Designing a nanobody against guanylate kinase

The nanobody covers a helical surface of guanylate kinase from a Hydrogenedentes bacterium, where leucine, methionine and phenylalanine side chains lie among charged and polar ones. All structures and outcomes here are computational predictions, not assay results.

Target sequence: MKKENLIIIVSAPSGVGKTTVIQYLMKQRDNLALSISATTRAPRHGEKHGVDYYFLSTEEFEEKIRNNEFVEYARVHDDLYGTLYSEIHRHLNSEKDLILELDIQGMRSIKNKFPKAVTIFMLPPSLKEMEFRLKNRGTESEEKIQKRLRRAFEEMKVRSEFDYTIVNYEVEQSAKDLNAIIHAEHLKSSRIEINLE

Starting nanobody: EVQLVESGGGLVQPGGSLRLSCVGSGRIDEFIIMGWYRQAPGQEPEFLARIFSGDETSYADSVKGRFTISRDLAKSTVYLQMDYLKPEDTAVYYCNAMNFYSLTEAWGQGTQVTVSS

The two are predicted to dock like this:
Amino acid sequence: MKKENLIIIVSAPSGVGKTTVIQYLMKQRDNLALSISATTRAPRHGEKHGVDYYFLSTEEFEEKIRNNEFVEYARVHDDLYGTLYSEIHRHLNSEKDLILELDIQGMRSIKNKFPKAVTIFMLPPSLKEMEFRLKNRGTESEEKIQKRLRRAFEEMKVRSEFDYTIVNYEVEQSAKDLNAIIHAEHLKSSRIEINLE
Amino acid sequence: EVQLVESGGGLVQPGGSLRLSCVGSGRIDEFIIMGWYRQAPGQEPEFLARIFSGDETSYADSVKGRFTISRDLAKSTVYLQMDYLKPEDTAVYYCNAMNFYSLTEAWGQGTQVTVSS
């Protein structure tokens, strides 16, 4: 049967646990791929090039910027992170749906270039839990807490731009919800080509 | 959409006290994070105090121990009790509401506090 490969973008405020949910689902299915980001950050212990990240030198990263090889990129602290077009096209040449873990800026960039991308925002289970996670960062500077609060608010403010919301009460249930969204998107009339033979 | 109106400002001598009130035109409930800020002429706005859901509070170092934030949900009102006021506390005081459910933010128009010897 004909199958349209999906681009699935998952975004969440820091500390929600989106990576854990995605990894849980990946263990349950073999027809999903996780997008591998490029970064100028040095590998941490146990991380491997082409598996965890494409670890690039700053010069290599900047050359790819100049050659328009990135769909999106951003500076995070002292390092650059980005999504390569080649990673997207790797998905288009496979039989797998592609999951991207992106911040809001990255989601907007991908959605602009791939309007059919499925966008999912993941929330913590309650406002109290979100507040706890914002304050539980090991530093107690009120300035830092205010910055994290403002960032979380701005990230939440754009939630309405996403196609779906998952509230992450439990990892297993959230993975089931993510799977249900993927399944439902494959069933959209606009994605099904009719071959009555 | 919540509209906020501050009151309770005025002229006070050093060492004195004031209680500011911030009344919302809509319902202020436990899902709204409320705060107080101030701005002196020519300065950036300064965070003072915040009350989170569940009534947990936090304060800027400059006012900790002197200022107390509280709320009365039945009256849709948030308060800032200011004790041991100093001339450097002279500013326009603003109430802020961040609603993480509706994703809206509101600011009051401000109330002037002047601490003068």

Numbering is sequential along each chain, with no antibody scheme. The binder ends at residue 117, and every target residue named here has a higher number.

At the start, the binder's CDR3 loop lays Met98, Phe100 and Leu103 over a hydrophobic patch that includes the target's Leu149, Phe153 and Met156, while CDR2 meets Glu131, Lys135 and Glu142. Each variant is made from the running best and compared with it.

What is the expected binding outcome of Phe31His? Probably improved binding, so it becomes the running best. In CDR1, Phe31 only grazes the target's Leu127, and histidine has no lasting contact. The pose shifts: Phe52 gains Leu127 and Lys128, and framework Tyr37 meets Arg150, while Ile33 and Ser53 lose contacts with Glu131. The benefit may come from this repositioning.

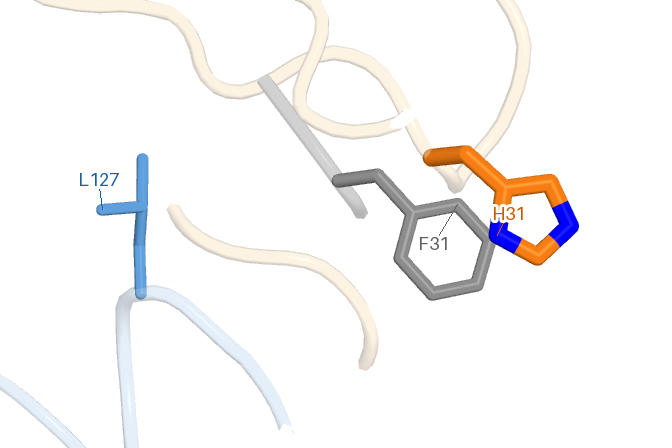
Phe31His beside Leu127, with the old side chain gray, the new one orange and the target's residues blue. Each close-up shows one of several predicted models, with close polar atoms joined by dashes; only those that persist from model to model count as bonds in the text.

What is the predicted binding consequence of Tyr59Phe? None. Either ring at this CDR2 position just brushes the target's Glu142, so the hydroxyl seems dispensable. Tyr59 stays.

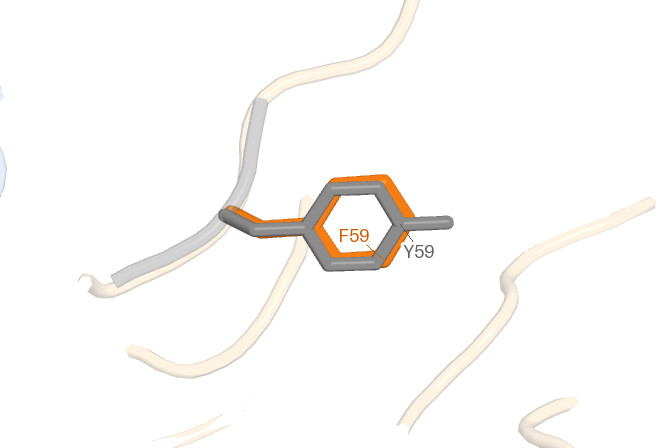
The binder's Tyr59Phe mutation.

Any binding penalty from Leu103Ser/Glu105Trp? Yes, a large predicted one, and the variant cannot be placed reliably. In the running best, Leu103 rests against the target's Phe153, Met156, Lys157 and Arg159, and Glu105 forms salt bridges with Arg150 and Lys157. Serine sheds hydrophobic surface and tryptophan replaces charge with bulk, so either could be responsible.

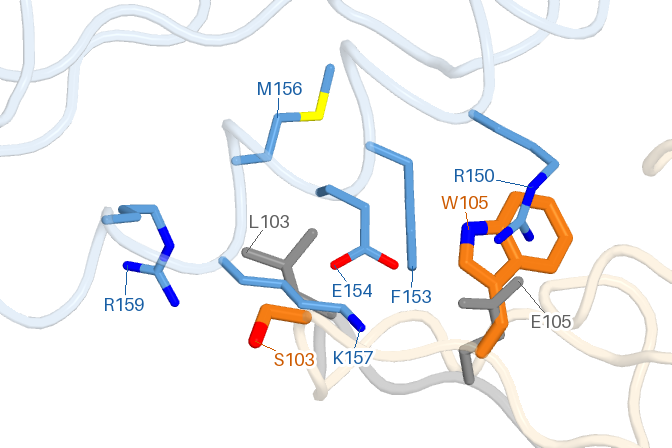
Leu103Ser/Glu105Trp laid onto the earlier pose, near the target's Arg150, Phe153, Met156 and Lys157.

How does predicted affinity change with Leu103Ile? It falls. Isoleucine keeps Phe153, Met156 and Lys157 but loses Arg159, and Tyr37 comes off Arg150. The two side chains are equal in size, which suggests that the position of the branch matters.

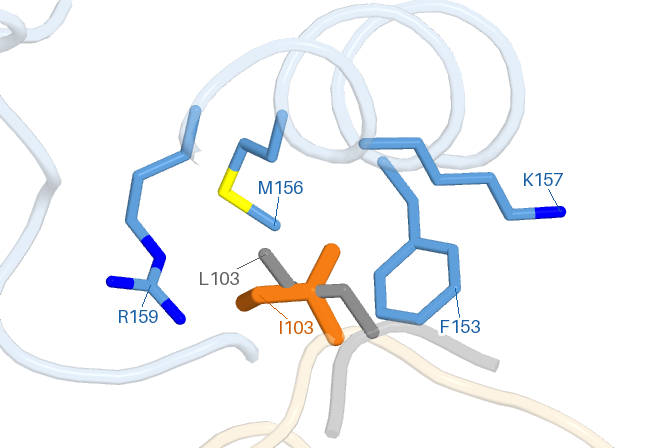
Leu103Ile with the target's Phe153, Met156, Lys157 and Arg159.

What is the expected outcome of Tyr59Val? Probably unchanged binding. Valine skims Glu142 just as tyrosine does, so even the ring appears to contribute little. The running best stands.

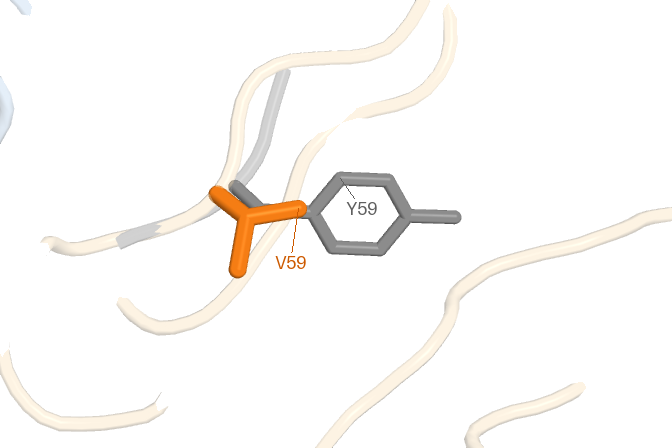
The binder's Tyr59Val mutation.

What verdict describes the computed binding consequence of Glu56Asp/Met98Val? Decline. Met98 spans the target's Leu127 and Phe153, whereas the shorter valine reaches only Phe153, and Leu103 loses Lys157. In CDR2, Asp56 adds a salt bridge to the existing contact with Lys128, and Arg50 gains one with Glu131. Lost packing may outweigh the new charge pairs, though neither mutation is tested alone.

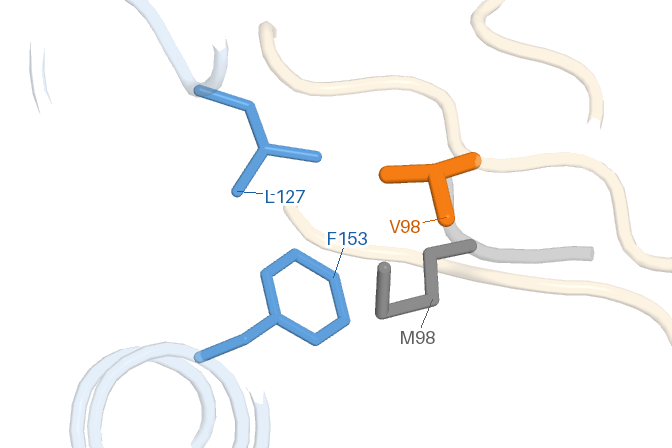
Met98Val with the target's Leu127 and Phe153.

Does Phe100Leu/Leu103Ile carry a binding penalty? Yes, a heavy one is predicted, with no dependable pose. Phe100 normally lies along the target's Pro124 to Leu127 and against Met156. Since Leu103Ile alone costs less, trading that broad ring for leucine probably adds to the damage.

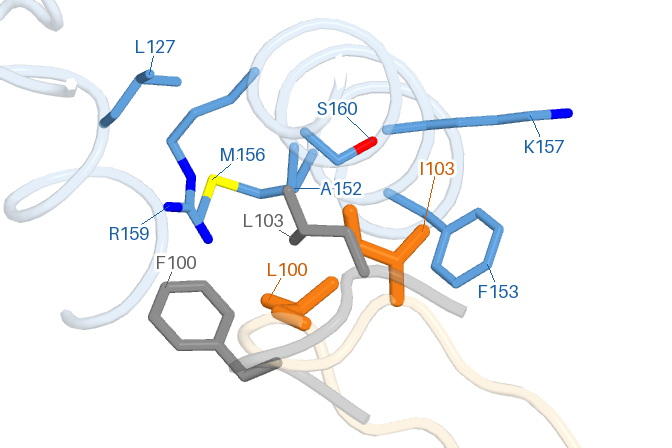
Phe100Leu/Leu103Ile near the target's Leu127, Phe153, Met156 and Lys157.

What happens to predicted affinity with Asn99Tyr/Phe100Val? It falls sharply, and the binder's placement becomes uncertain. Asn99 hardly reaches Phe153, while Phe100 packs extensively. Valine may be too short to replace the ring, but the bulky tyrosine could also disturb CDR3.

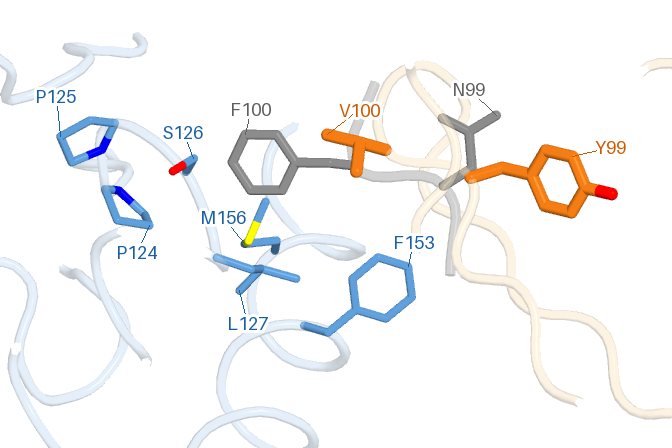
Asn99Tyr/Phe100Val near the target's Pro124 to Leu127, Phe153 and Met156.

What binding outcome is expected from Asn96Trp? Probably much diminished binding, with no convincing pose. Asn96 sits at the base of CDR3, only lightly touching the target's Arg150. That contact does not explain so large a loss; perhaps tryptophan has no room there.

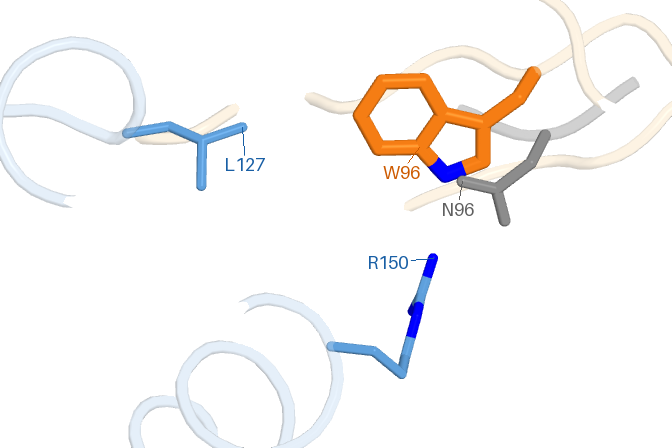
Asn96Trp with the target's Leu127 and Arg150.

What does Asn96Asp/Leu103Ile mean for predicted binding? Decline. The drop is steep and leaves the pose unresolved. It exceeds that of Leu103Ile alone, implicating Asp96 even though the target's positive Arg150 is close. Aspartate is about the size of asparagine, so crowding cannot be the whole story at this position, and the neutral amide may support the loop.

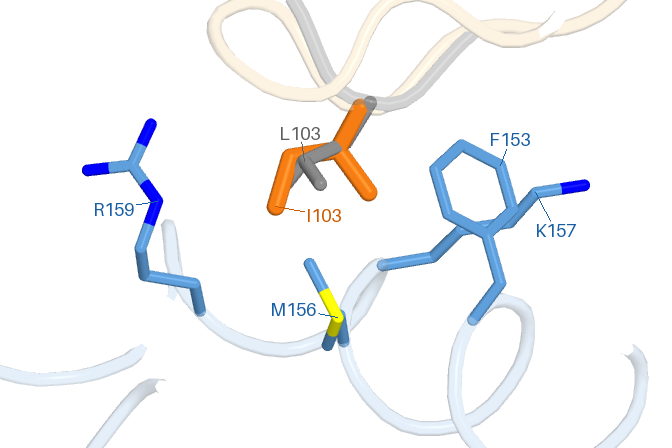
Leu103Ile beside the target's Phe153, Met156, Lys157 and Arg159.

Is there a binding penalty from Met98Trp/Phe100Tyr? Yes, the computed penalty is large, and no trustworthy complex emerges. Both original side chains press on the target's Leu127, with Met98 also on Phe153 and Phe100 on Met156. A rigid indole, an added hydroxyl or both may fit this hydrophobic surface poorly.

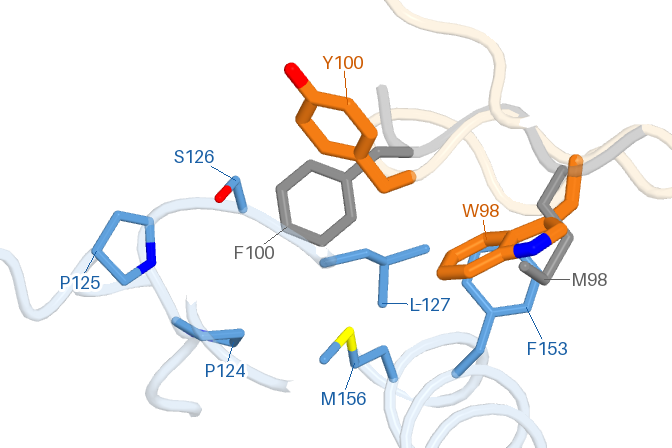
Met98Trp/Phe100Tyr laid onto the earlier pose, near the target's Leu127, Phe153 and Met156.

How does predicted affinity respond to Phe100Leu/Thr104Ser? It plunges, and the binder finds no reliable position. In CDR3, Thr104 only brushes Phe153, so losing the ring that covers Leu127 and Met156 is the likelier cause, although serine may contribute.

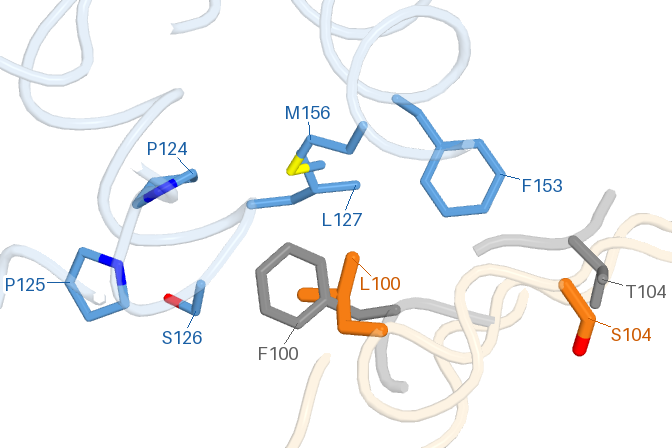
Phe100Leu/Thr104Ser near the target's Pro124 to Leu127, Phe153 and Met156.

What is the expected outcome of Gly54Thr/Ser58Gly? Probably improved binding, and both CDR2 mutations join His31 in the running best. Thr54 leans on the target's Lys128, where glycine had no stable contact. Gly58 gives up serine's hydrogen bond to Glu131 and merely grazes Glu142. The pose shifts again: Ile33 settles against Glu131 and Leu149, Tyr37 trades Arg150 for a hydrogen bond to Gln146, and Phe52 leaves Leu127 and Lys128. Either mutation might drive this rearrangement.

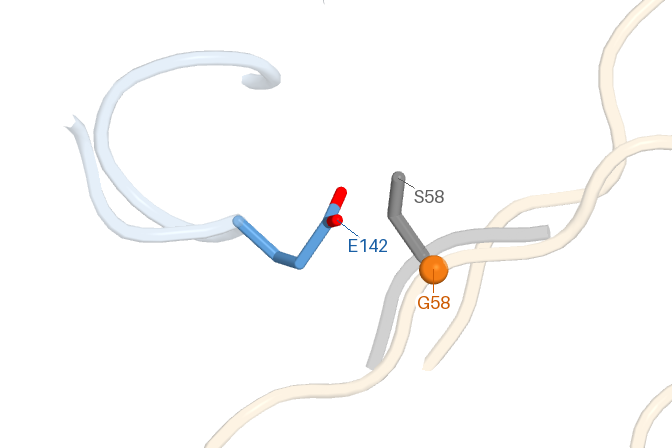
Ser58Gly near the target's Glu142, with the old binder laid onto the new pose.

Which word sums up the modelled binding consequence of Arg50Val/Phe100Leu? Decline. It is severe, with no credible pose. In the running best, Arg50 forms a salt bridge with the target's Glu142 and a hydrogen bond with Gln146, neither of which valine can supply. Phe100 now covers Leu127, Met130, Leu149, Phe153 and Met156, so the variant may weaken polar and hydrophobic anchors together.

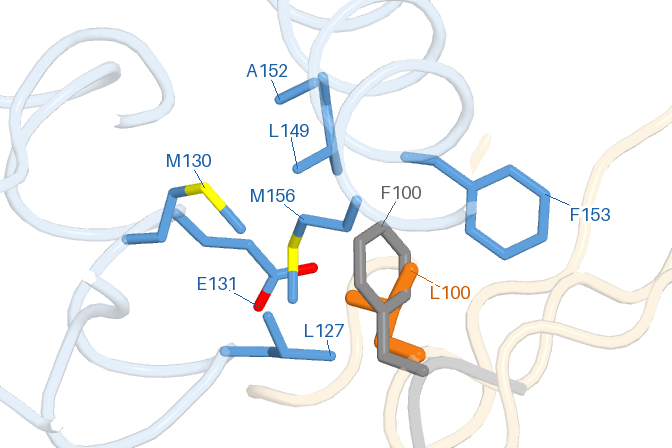
Phe100Leu among the target's Leu127, Met130, Leu149, Phe153 and Met156.

Any binding penalty from Gly58Glu/Tyr101Asn? Yes, a penalty is predicted. Glu58 gains a salt bridge with the target's Lys135 but sits close to the negative Glu142. Arg50 loses its bridge to Glu142, and framework Phe47 comes off Glu142 and Glu143. Repulsion is a plausible cause, though an indirect effect of position 101, which has no steady contact before or after, cannot be excluded.

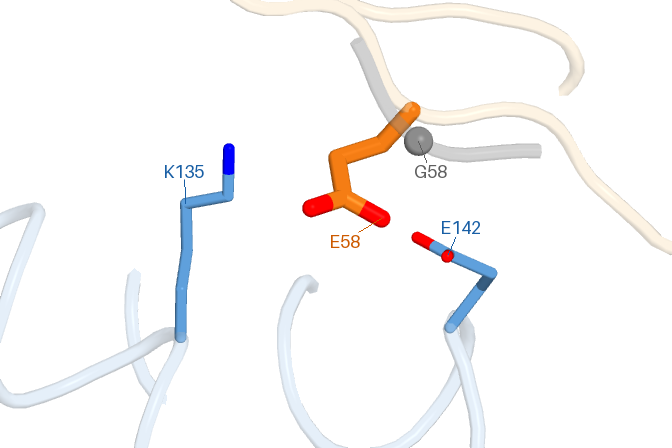
Gly58Glu with the target's Lys135 and Glu142.

How does predicted affinity change when Tyr59Phe is made in the current running best? It holds steady. Even in the shifted pose, either ring only skims Glu142, and tyrosine is kept.

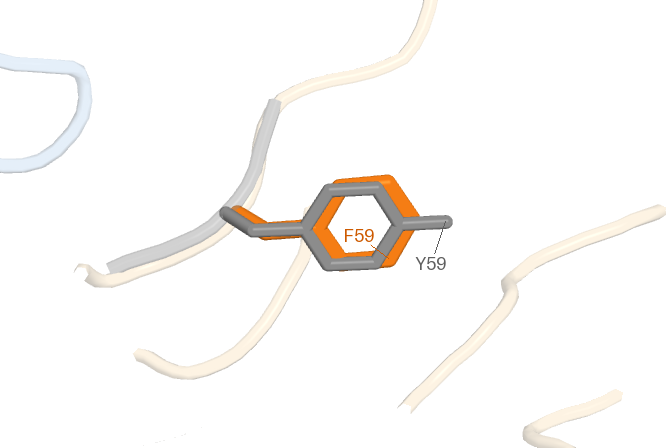
Tyr59Phe in close-up.

What binding outcome is expected from Ile32Phe/Tyr101Ala? Probably improved binding, and both mutations are carried forward. Neither position 32 in CDR1 nor 101 in CDR3 holds a lasting target contact before or after, so contacts do not explain the gain. An effect on loop shape is possible.

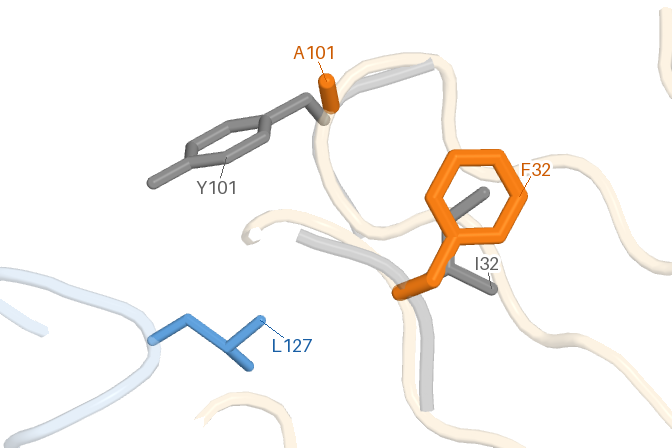
Ile32Phe/Tyr101Ala with the target's Leu127.

What is the predicted binding consequence of Phe32Ser/Ser53Leu? Decline. In CDR2, Leu53 keeps the contact with Leu127 and the backbone hydrogen bond to Glu131, but replaces serine's side-chain hydrogen bond to that glutamate with packing. Thr57 loses its backbone bond to Lys135, and Ala60 and Asp61 lose contacts with Glu143. A hydroxyl probably suits Glu131 better, although position 32, still without steady contact, may share the blame.

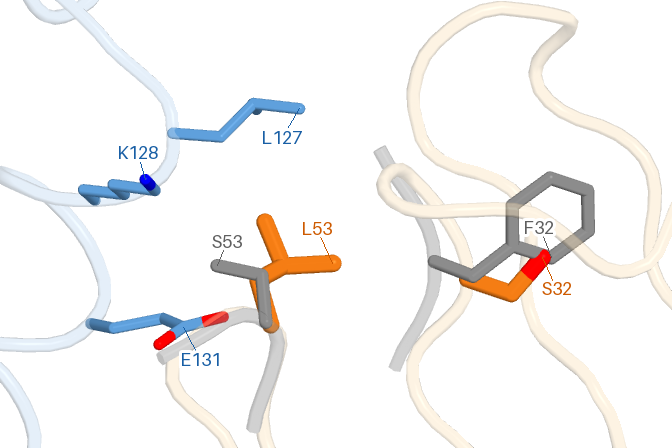
Phe32Ser/Ser53Leu with the target's Leu127, Lys128 and Glu131.

The best design overall carries Phe31His/Ile32Phe/Gly54Thr/Ser58Gly/Tyr101Ala. Its predicted binding is far better than that of the start, with moderate confidence in the modelled interface.

Final nanobody: EVQLVESGGGLVQPGGSLRLSCVGSGRIDEHFIMGWYRQAPGQEPEFLARIFSTDETGYADSVKGRFTISRDLAKSTVYLQMDYLKPEDTAVYYCNAMNFASLTEAWGQGTQVTVSS

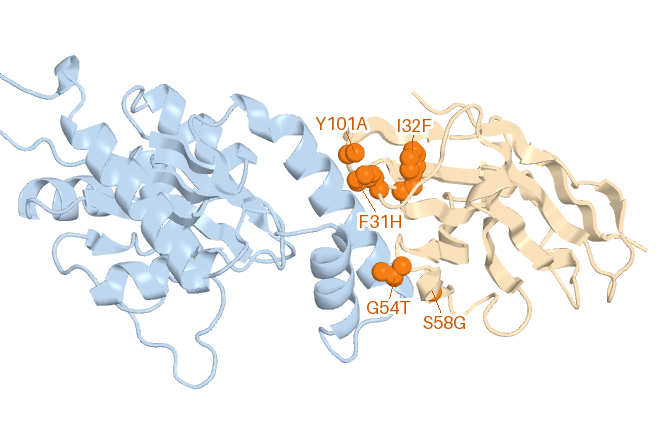
The final complex, with the target pale blue, the binder pale orange and the side chains that differ from the start as orange spheres.

Against this target, the predictions favor a hydrophobic CDR3 of a particular shape: flexible Met98, aromatic Phe100 and leucine at 103, together covering the target's Leu127, Met130, Leu149, Phe153 and Met156. Every variant that alters them fares worse, though only Leu103 is changed alone. Around this core, the favored design pairs the binder's positive Arg50 with Glu142, negative Glu105 with Arg150, and the hydroxyls of Ser53 and Tyr37 with Glu131 and Gln146, respectively.

The predicted gains come from outside that core, with His31, Thr54 paired with Gly58, and Phe32 paired with Ala101, while position 59 tolerates phenylalanine or valine. The predictions argue against bulk or negative charge at 96, against reshaping the hydrophobic core, and probably against an acidic side chain at 58, beside the target's Glu142.